# Design review: an antibody Fv against a Tegunavirus modifier of suppressor tRNAs

Target sequence, the Tegunavirus modifier of suppressor tRNAs (possibly a single domain): MFNREDIVSVVLTQDEFEDILYNPSLTIVQKENTLPGFHLTSLYVYDSPESKKVSYSVYREITVDGAHYYKVR

Starting antibody Fv: VH: EVQLVQSGGGLVKPGGSLRLSCAASGITLSQIATSWVRQAPGKGLEWVSVIASRGNTLYADSVKGRFTISRDNSKNTLYLQMNSLRAEDTAVYYCARADANYESLNSFAYWGQGTLVTVSS VL: DIQMTQSPSSLSASVGDRVTITCRASQSIYSDLNWYQQKPGKAPKLLIYAASNLQSGVPSRFSGSGSETEFTLTISSLHPDDFATYYCQQSYDVKRVTFGQGTKVEIK

Modelled complex:
């Protein structure tokens, strides 16, 4: 789906990821994908509550090396 | 070892106020989003509110405008200020921590012991 | 709001039985579904996260399956310790987390 080199446009901190996740003004759809040694949380952020268009995506990727956070437009 | 120790419950009349506390040890609350979840007697679980690591908050519609979640980082303590209390707010209130590691962000892996709030004339 | 409907509301079973509890979402929640066990007078305990992942320290007789709108918690061989109420919970809509109404499992 994404190539790892292609999916990094802005690296985020955990705090920046949570600022998006818990922002009451944003419309977000969360999706989780779990494989052995790998956990990916995807946040699809929409332009408005009525919109069907994704404005950007945010990811939390957990591996044996720790958590990595990034935003993709 | 992670512990969430709650206090502050009790009996209050309709329209009254109460503040619940949830003191954490074994984890720093400012690093992890933490929620309140309640359970009316003999009923199921209802999510109430969450505070994120940097202080963003979300509330269930049933409590918006009446309840305020907050955190004192120097005391590592979560609070729920409950105003304009109604009979339907009667419940055991739990603080619960979302897990950020190998588990889902909105999975509650750690719970306080629960605090009973009774709203009655 | 995403409504979560569990079935059955209660059941009675014998030690050693296979127990199946279902949870239905009012819309697709992909795999954003958690299961909890709650014993009387105690806080809930997370059993399963993201539909099928066993929480650390939970016995392997518990398993979860399903996606989209239909989810199942299975206890492969019921133990006396499994007397409890079980709740499903969706985390798909992060602004409006909702729980199922619960399923009470009674040991005969």
């Amino acid at each position: 789906m994404f190539n790892r080199e292609d999916i990094v446009s802005v690296v985020l901190t955990q705090d920046e990821f949570e600022d998006i996740l818990y922002n009451p003004s944003l419309t977000i759809v969360q999706k989780e994908n779990t494989l052995p040694g790998f956990h990916l949380t995807s946040l699809y952020v929409y332009d408005s509550p009525e919109s069907k268009k994704v404005s950007y995506s945010v990811y939390r990727e957990i591996t044996v090396d720790g958590a990595h956070y990034y935003k993709v437009r | 070892e992670v512990q969430l120790v709650q206090s502050g419950g009790g009996l209050v009349k309709p329209g009254g106020s109460l503040r619940l506390s949830c003191a954490a040890s074994g984890i720093t609350l400012s690093q992890i989003a933490t929620s309140w979840v309640r359970q009316a007697p003999g009923k199921g679980l209802e999510w109430v509110s969450v505070i994120a690591s940097r202080g963003n908050t979300l509330y269930a519609d049933s409590v918006k405008g009446r309840f305020t979640i907050s955190r004192d980082n120097s005391k590592n303590t979560l609070y729920l200020q409950m105003n304009s209390l109604r009979a339907e707010d009667t419940a055991v209130y739990y603080c619960a921590r979302a897990d950020a590691n190998y588990e889902s962000l909105n999975s509650f892996a750690y719970w306080g012991q629960g605090t009973l709030v009774t709203v009655s004339s | 709001d995403i409504q979560m409907t569990q079935s059955p509301s209660s059941l009675s079973a014998s030690v050693g039985d296979r127990v199946t509890i279902t949870c239905r979402a009012s819309q697709s929640i992909y795999s954003d579904l958690n299961w909890y066990q709650q014993k009387p007078g105690k806080a809930p305990k997370l059993l399963i996260y993201a539909a099928s992942n066993l929480q650390s320290g939970v016995p392997s007789r518990f398993s979860g399956s399903g996606s989209e709108t239909e989810f199942t918690l299975t206890i492969s061989s019921l133990h006396p310790d499994d007397f409890a109420t079980y709740y499903c919970q969706q985390s798909y809509d992060v602004k409006r987390v909702t729980f199922g109404q619960g399923t009470k499992v009674e040991i005969k």

The site comprised a target helix from Gln14 to Tyr22, the following loop (Asn23, Pro24, Leu26), and strand residues including Ile28 to Glu32, Thr34, His39, Thr41, Arg60 and Ile62. Residues are numbered sequentially along each chain, without an antibody numbering scheme. All structures and binding effects were computed, and none was tested experimentally. The starting Fv could not be placed reliably on the target.

## CDR-H3 and neighboring loops

The first variant combined heavy-chain p.Ala33Arg, p.Ser53Thr and p.Tyr102Phe, and was expected to be a weaker binder than the start. Its position on the target was equally uncertain, so no contacts could explain the decline.

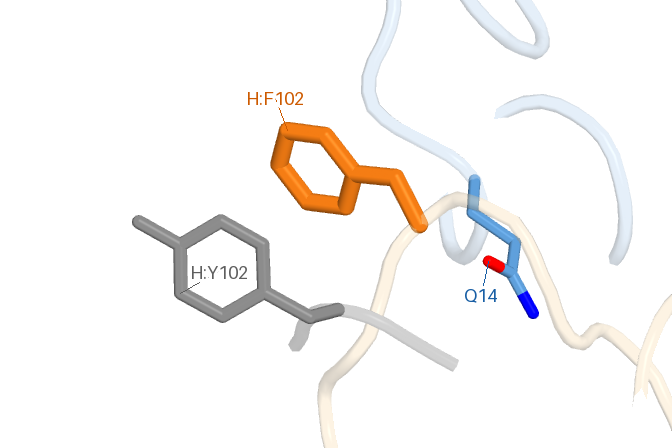
Heavy-chain p.Tyr102Phe near target Gln14, with the old binder laid onto the new pose, the old side chain gray, the new one orange and target residues blue. Only one of the repeated predictions is pictured each time, with dashes for its possible hydrogen bonds; only those that persist from model to model count as bonds in the text.

Heavy-chain p.Tyr102Leu with light-chain p.Ala50Ile was also disfavored by the calculation. Both introduced branched hydrophobic side chains, but no dependable binding mode emerged to show their effects. The starting sequence was retained.

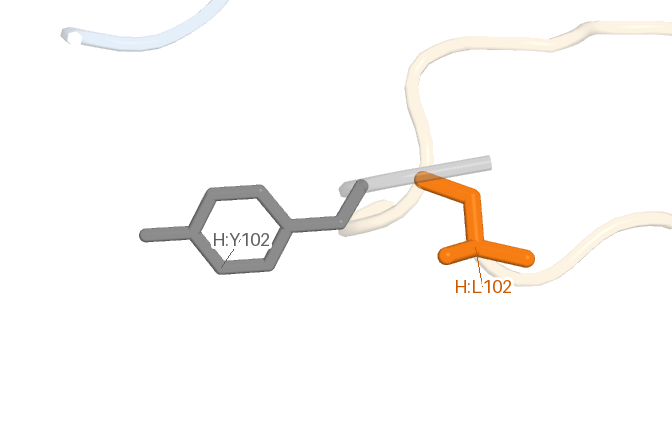
Heavy-chain p.Tyr102Leu, with the old binder laid onto the new pose and no target residue close enough to draw.

## CDR-L3 and the target helix

Light-chain p.Val94Pro, alone, was expected to enhance affinity greatly. A well-defined complex appeared, with this CDR-L3 proline resting against target Leu21. Proline restricts the backbone and offers a compact nonpolar ring, so it may have shaped the loop while covering hydrophobic surface. This became the best design so far.

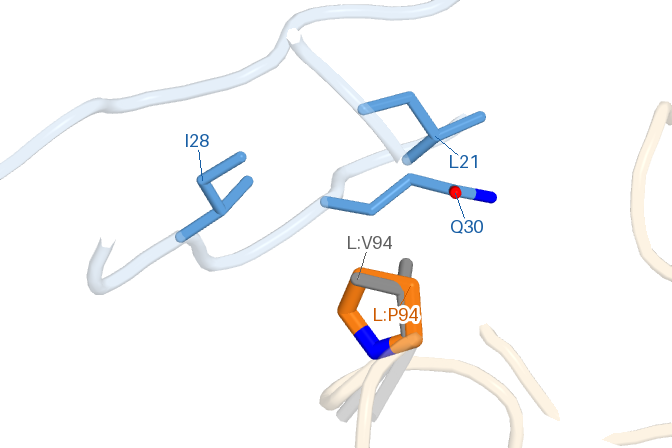
Light-chain p.Val94Pro beside target Leu21, Ile28 and Gln30.

Heavy-chain p.Ala33Trp and p.Leu58Ile, together with light-chain p.Pro94Leu, were computed to be highly unfavorable. Heavy-chain Ala33 had hydrogen-bonded through its backbone to target Glu18 and lain against Tyr22, while heavy-chain Leu58 had covered target Tyr22 and Pro24. The variant had no reliable placement. Crowding by tryptophan and loss of the proline were both plausible causes, and the mutations were discarded.

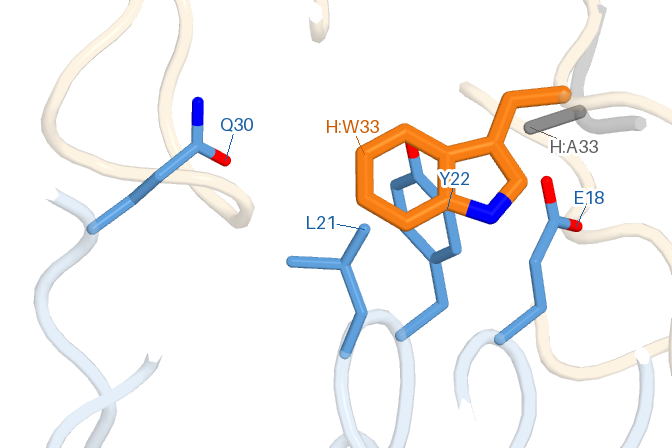
Heavy-chain p.Ala33Trp among target Glu18, Leu21, Tyr22 and Gln30, with the variant laid onto the earlier pose.

Pairing heavy-chain p.Ile32His with light-chain p.Tyr30Asp left predicted affinity about the same. The isoleucine had only grazed target Gln14 and Glu18, whereas histidine packed against Gln14 and hydrogen-bonded to it. The aspartate, however, gave up most of the tyrosine's contact with target Lys31. Gain and loss may have canceled, and neither mutation was kept.

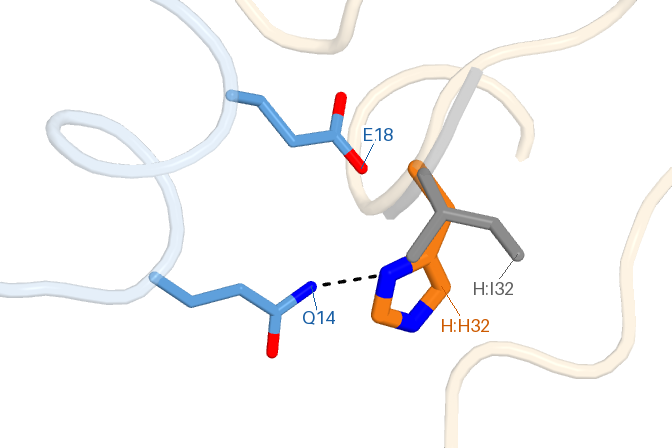
Heavy-chain p.Ile32His beside target Gln14 and Glu18.

A variant carrying heavy-chain p.Leu58Phe and light-chain p.Ser91Asp was expected to be a much weaker binder. Its docking became uncertain. Phenylalanine may have fitted target Tyr22 and Pro24 less well than leucine, or aspartate may have buried an unpartnered charge where serine had just reached target Gln30. Both were dropped.

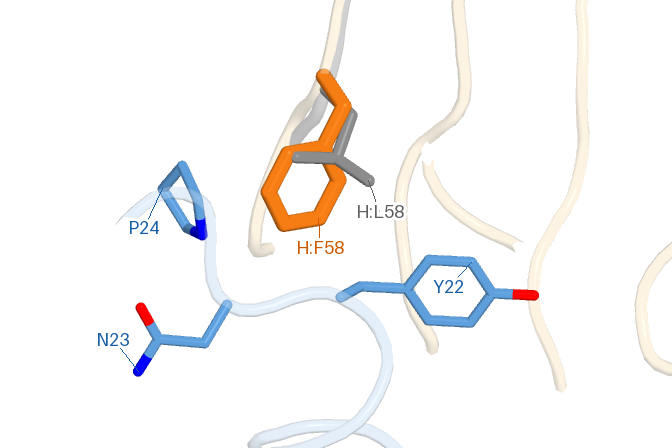
Heavy-chain p.Leu58Phe near target Tyr22, Asn23 and Pro24, with the variant laid onto the earlier pose.

The calculation strongly disfavored heavy-chain p.Leu58Pro and p.Asn106Asp combined with light-chain p.Ser91Asn. Again no trustworthy complex formed. Proline would shorten the side chain facing target Tyr22 and Pro24 and could distort the binder's strand. The replaced asparagine and serine had made only marginal contacts, so their contribution was unclear. The best design so far stood.

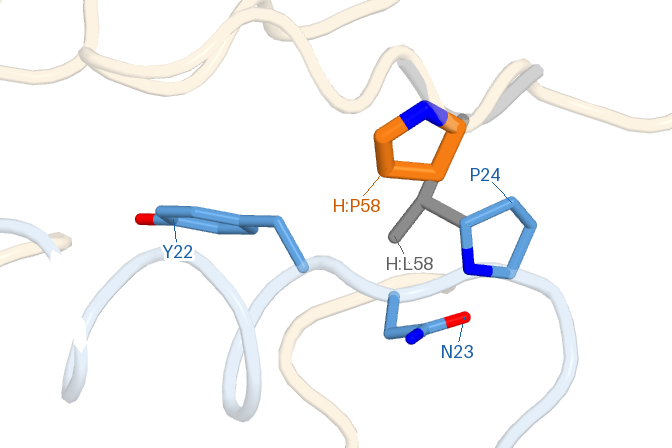
Heavy-chain p.Leu58Pro near target Tyr22, Asn23 and Pro24.

## CDR-H2, CDR-H3 and the charged surfaces

Heavy-chain p.Tyr102Leu, this time alone, was expected to reduce affinity. The tyrosine's backbone had hydrogen-bonded to target Arg60, while leucine merely brushed Arg60 and Ile62. Since the lost bond belonged to the backbone, the side chain probably influenced how CDR-H3 sat. New packing between light-chain Asn53 and target Thr34 did not compensate, and tyrosine stayed.

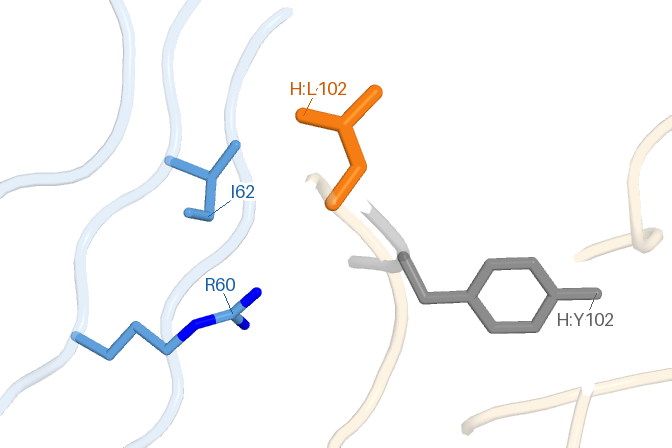
Heavy-chain p.Tyr102Leu beside target Arg60 and Ile62.

Heavy-chain p.Ser53Ala and p.Arg54Lys with light-chain p.Tyr92Phe were computed to be very unfavorable. In CDR-H2, the serine had hydrogen-bonded to target Asp15 and Glu18, and the arginine had packed on Asp15 and formed a salt bridge with Asp19. Light-chain Tyr92 had lain on target Val29 and paired backbones with Gln30. These conservative changes left no credible placement and were set aside. Lysine may have lacked arginine's reach and broad hydrogen-bonding group, but no mutation was isolated.

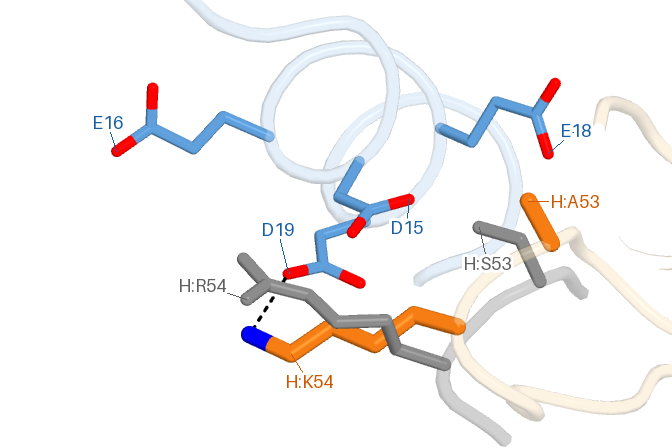
Heavy-chain p.Arg54Lys and p.Ser53Ala near target Asp15, Glu16, Glu18 and Asp19.

With heavy-chain p.Ser53Ala and p.Glu103Asn plus light-chain p.Ser91Leu, the Fv was expected to be a much stronger binder. Heavy-chain Ala53 retained the backbone bond to target Glu18, showing that the serine hydroxyl was dispensable in this setting. Heavy-chain Asn103 kept the backbone bond to target Arg60 but lost the glutamate's contacts with His39. Light-chain Leu91, like serine, scarcely reached target Gln30.

The surrounding CDR-H3 contacts rearranged: heavy-chain Ala100 gained a backbone bond to target Arg60, Tyr102 switched its backbone bond from Arg60 to His39, and Leu105 gained packing on target Glu18. Better seating of this loop, or removal of a negative charge facing an acidic target, might explain the gain. All three mutations were carried forward, with the credit undivided.

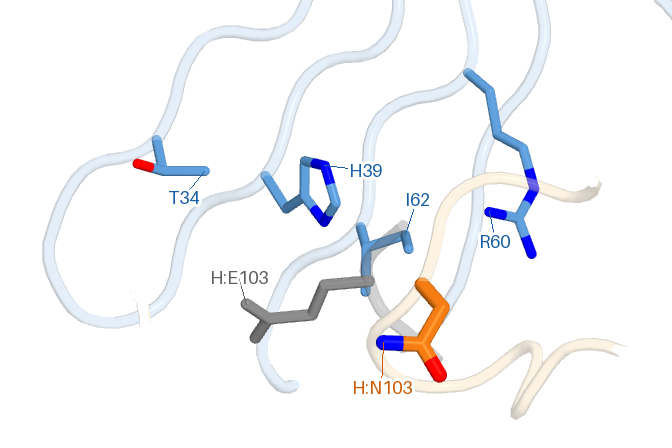
Heavy-chain p.Glu103Asn among target Thr34, His39, Arg60 and Ile62.

## The target loop, strand and helix edge

Light-chain p.Asp32Asn, p.Ala50Lys and p.Lys95Asp were expected to reduce affinity sharply. Light-chain Asp32 had packed on target Lys31 and Glu32 and bonded to the Glu32 backbone despite their like charges, while light-chain Ala50 had skimmed target Glu32 and Thr34. Light-chain Lys95 had packed on target Pro24 and hydrogen-bonded to the backbone of Asn23, Pro24 and Leu26. Aspartate cannot donate such bonds to carbonyls, one possible reason the complex became ill-defined. None of these mutations was kept.

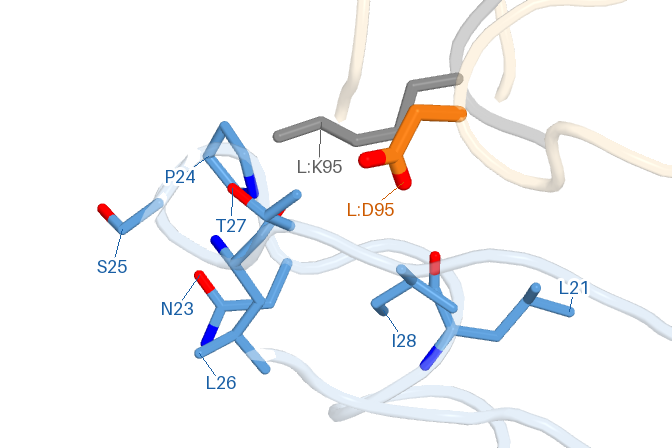
Light-chain p.Lys95Asp beside target Leu21 and the Asn23 to Ile28 stretch, with the variant laid onto the earlier pose.

Heavy-chain p.Ala53Asn with light-chain p.Pro94Trp was heavily disfavored by the calculation. The alanine's backbone had bonded to target Glu18, and the proline had by now nestled among target Leu21, Ile28 and Gln30. Tryptophan would add bulk and release the backbone constraint, which may explain the unresolved binding mode, although asparagine could have contributed. The pair was rejected.

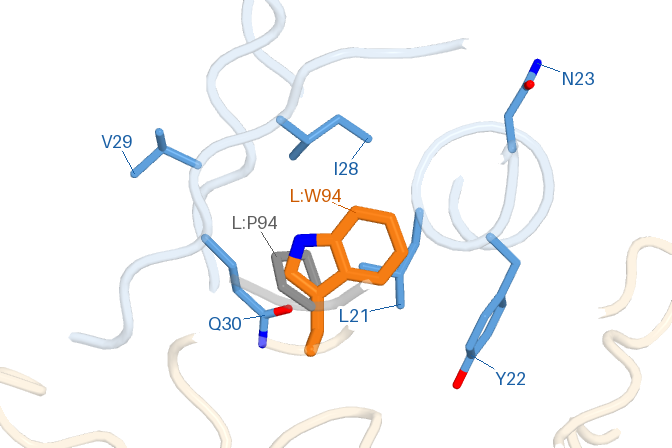
Light-chain p.Pro94Trp among target Leu21, Tyr22, Ile28 and Gln30.

Combining heavy-chain p.Ile32Tyr with the light-chain reversion p.Pro94Val was expected to give a far weaker binder. The isoleucine had been peripheral, near target Gln14 and Glu18. As in the starting Fv, valine came with no reliable placement, suggesting that proline's geometry mattered beyond its size and hydrophobicity. The tyrosine's effect could not be separated, and the best design so far was unchanged.

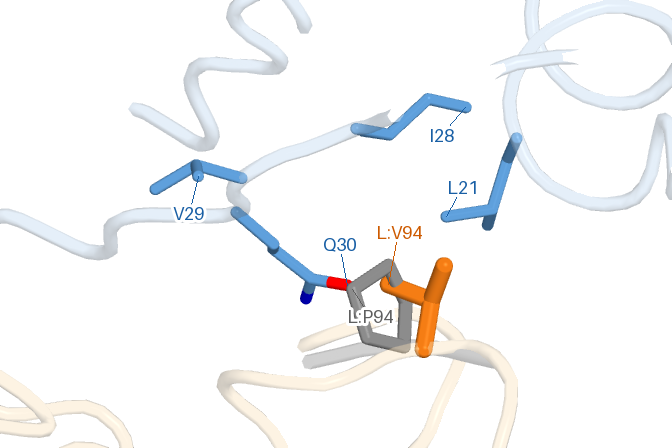
Light-chain p.Pro94Val beside target Leu21, Ile28, Val29 and Gln30.

Light-chain p.Tyr92Thr and p.Lys95Gln were computed to be favorable. Threonine preserved the backbone pairing with target Gln30 while giving up tyrosine's packing on Val29 and Lys31. Glutamine hydrogen-bonded to the backbone of target Leu21 and Asn23, replacing lysine's contacts with Asn23, Pro24 and Leu26. Light-chain Asp32 also stopped packing on target Glu32. The contacts did not clearly explain the gain, though a neutral donor may have been easier to bury than lysine. Both mutations were adopted.

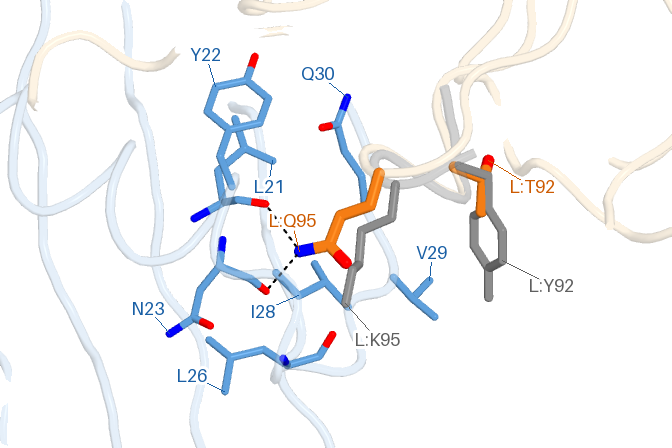
Light-chain p.Lys95Gln and p.Tyr92Thr near target Leu21, Asn23, Val29 and Gln30.

Heavy-chain p.Val50Tyr and p.Asn56His with light-chain p.Tyr30Trp were expected to reduce affinity substantially. The new tyrosine touched target Tyr22, as valine had. Histidine packed on and bonded to target Asp19, but lost asparagine's bond to the Asp19 backbone and its Tyr22 packing. Tryptophan extended contact from target Lys31 to Val29, Gln30 and Tyr44, and light-chain Leu91 gained a backbone bond to Gln30.

Meanwhile, heavy-chain Ile32, Ala33 and Leu105 lost contacts with target Gln14, Glu18 and Phe17, respectively. The added bulk may have pushed the heavy chain away from the helix, and the variant was discarded.

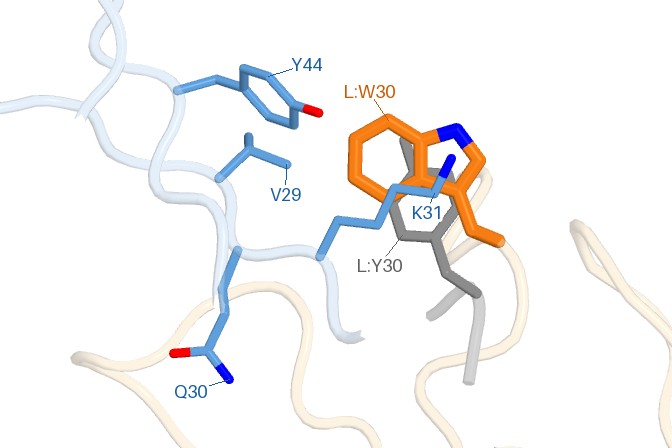
Light-chain p.Tyr30Trp beside target Val29, Gln30, Lys31 and Tyr44.

## The assembled interface

The best design overall carried heavy-chain p.Ser53Ala and p.Glu103Asn with light-chain p.Ser91Leu, p.Tyr92Thr, p.Val94Pro and p.Lys95Gln. It had a confidently modeled interface and was expected to be a much stronger binder than the start.

Final sequence: VH: EVQLVQSGGGLVKPGGSLRLSCAASGITLSQIATSWVRQAPGKGLEWVSVIAARGNTLYADSVKGRFTISRDNSKNTLYLQMNSLRAEDTAVYYCARADANYNSLNSFAYWGQGTLVTVSS VL: DIQMTQSPSSLSASVGDRVTITCRASQSIYSDLNWYQQKPGKAPKLLIYAASNLQSGVPSRFSGSGSETEFTLTISSLHPDDFATYYCQQLTDPQRVTFGQGTKVEIK

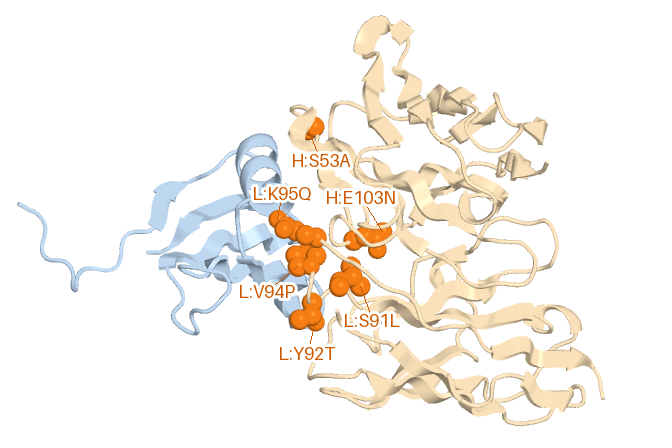
The final complex, with the target pale blue, the binder pale orange and side chains that differ from the start as orange spheres.

The predictions most clearly favored proline at light-chain 94, against target Leu21, Ile28 and Gln30. Beside it, they favored threonine at 92, pairing backbones with Gln30, together with glutamine at 95 as a hydrogen-bond donor to the target backbone.

Along the helix, the favored design surrounded target Tyr22 with modestly sized heavy-chain residues: Ala33, Val50, Ala52, Asn56, Leu58 and Asn106. Heavy-chain Arg54 paired with target Asp19, the Ala33 and Ala53 backbones engaged Glu18, and Leu105 covered Phe17 and Leu21. CDR-H3 held target His39 and Arg60 through its backbone, with tyrosine preferred to leucine at heavy-chain 102.

The calculations disfavored variants that replaced light-chain Pro94, changed heavy-chain Leu58 or Arg54, placed large aromatics beside target Tyr22, or put aspartate at light-chain 91 or 95. Most of these warnings came from combined mutations and remain tentative for any single position.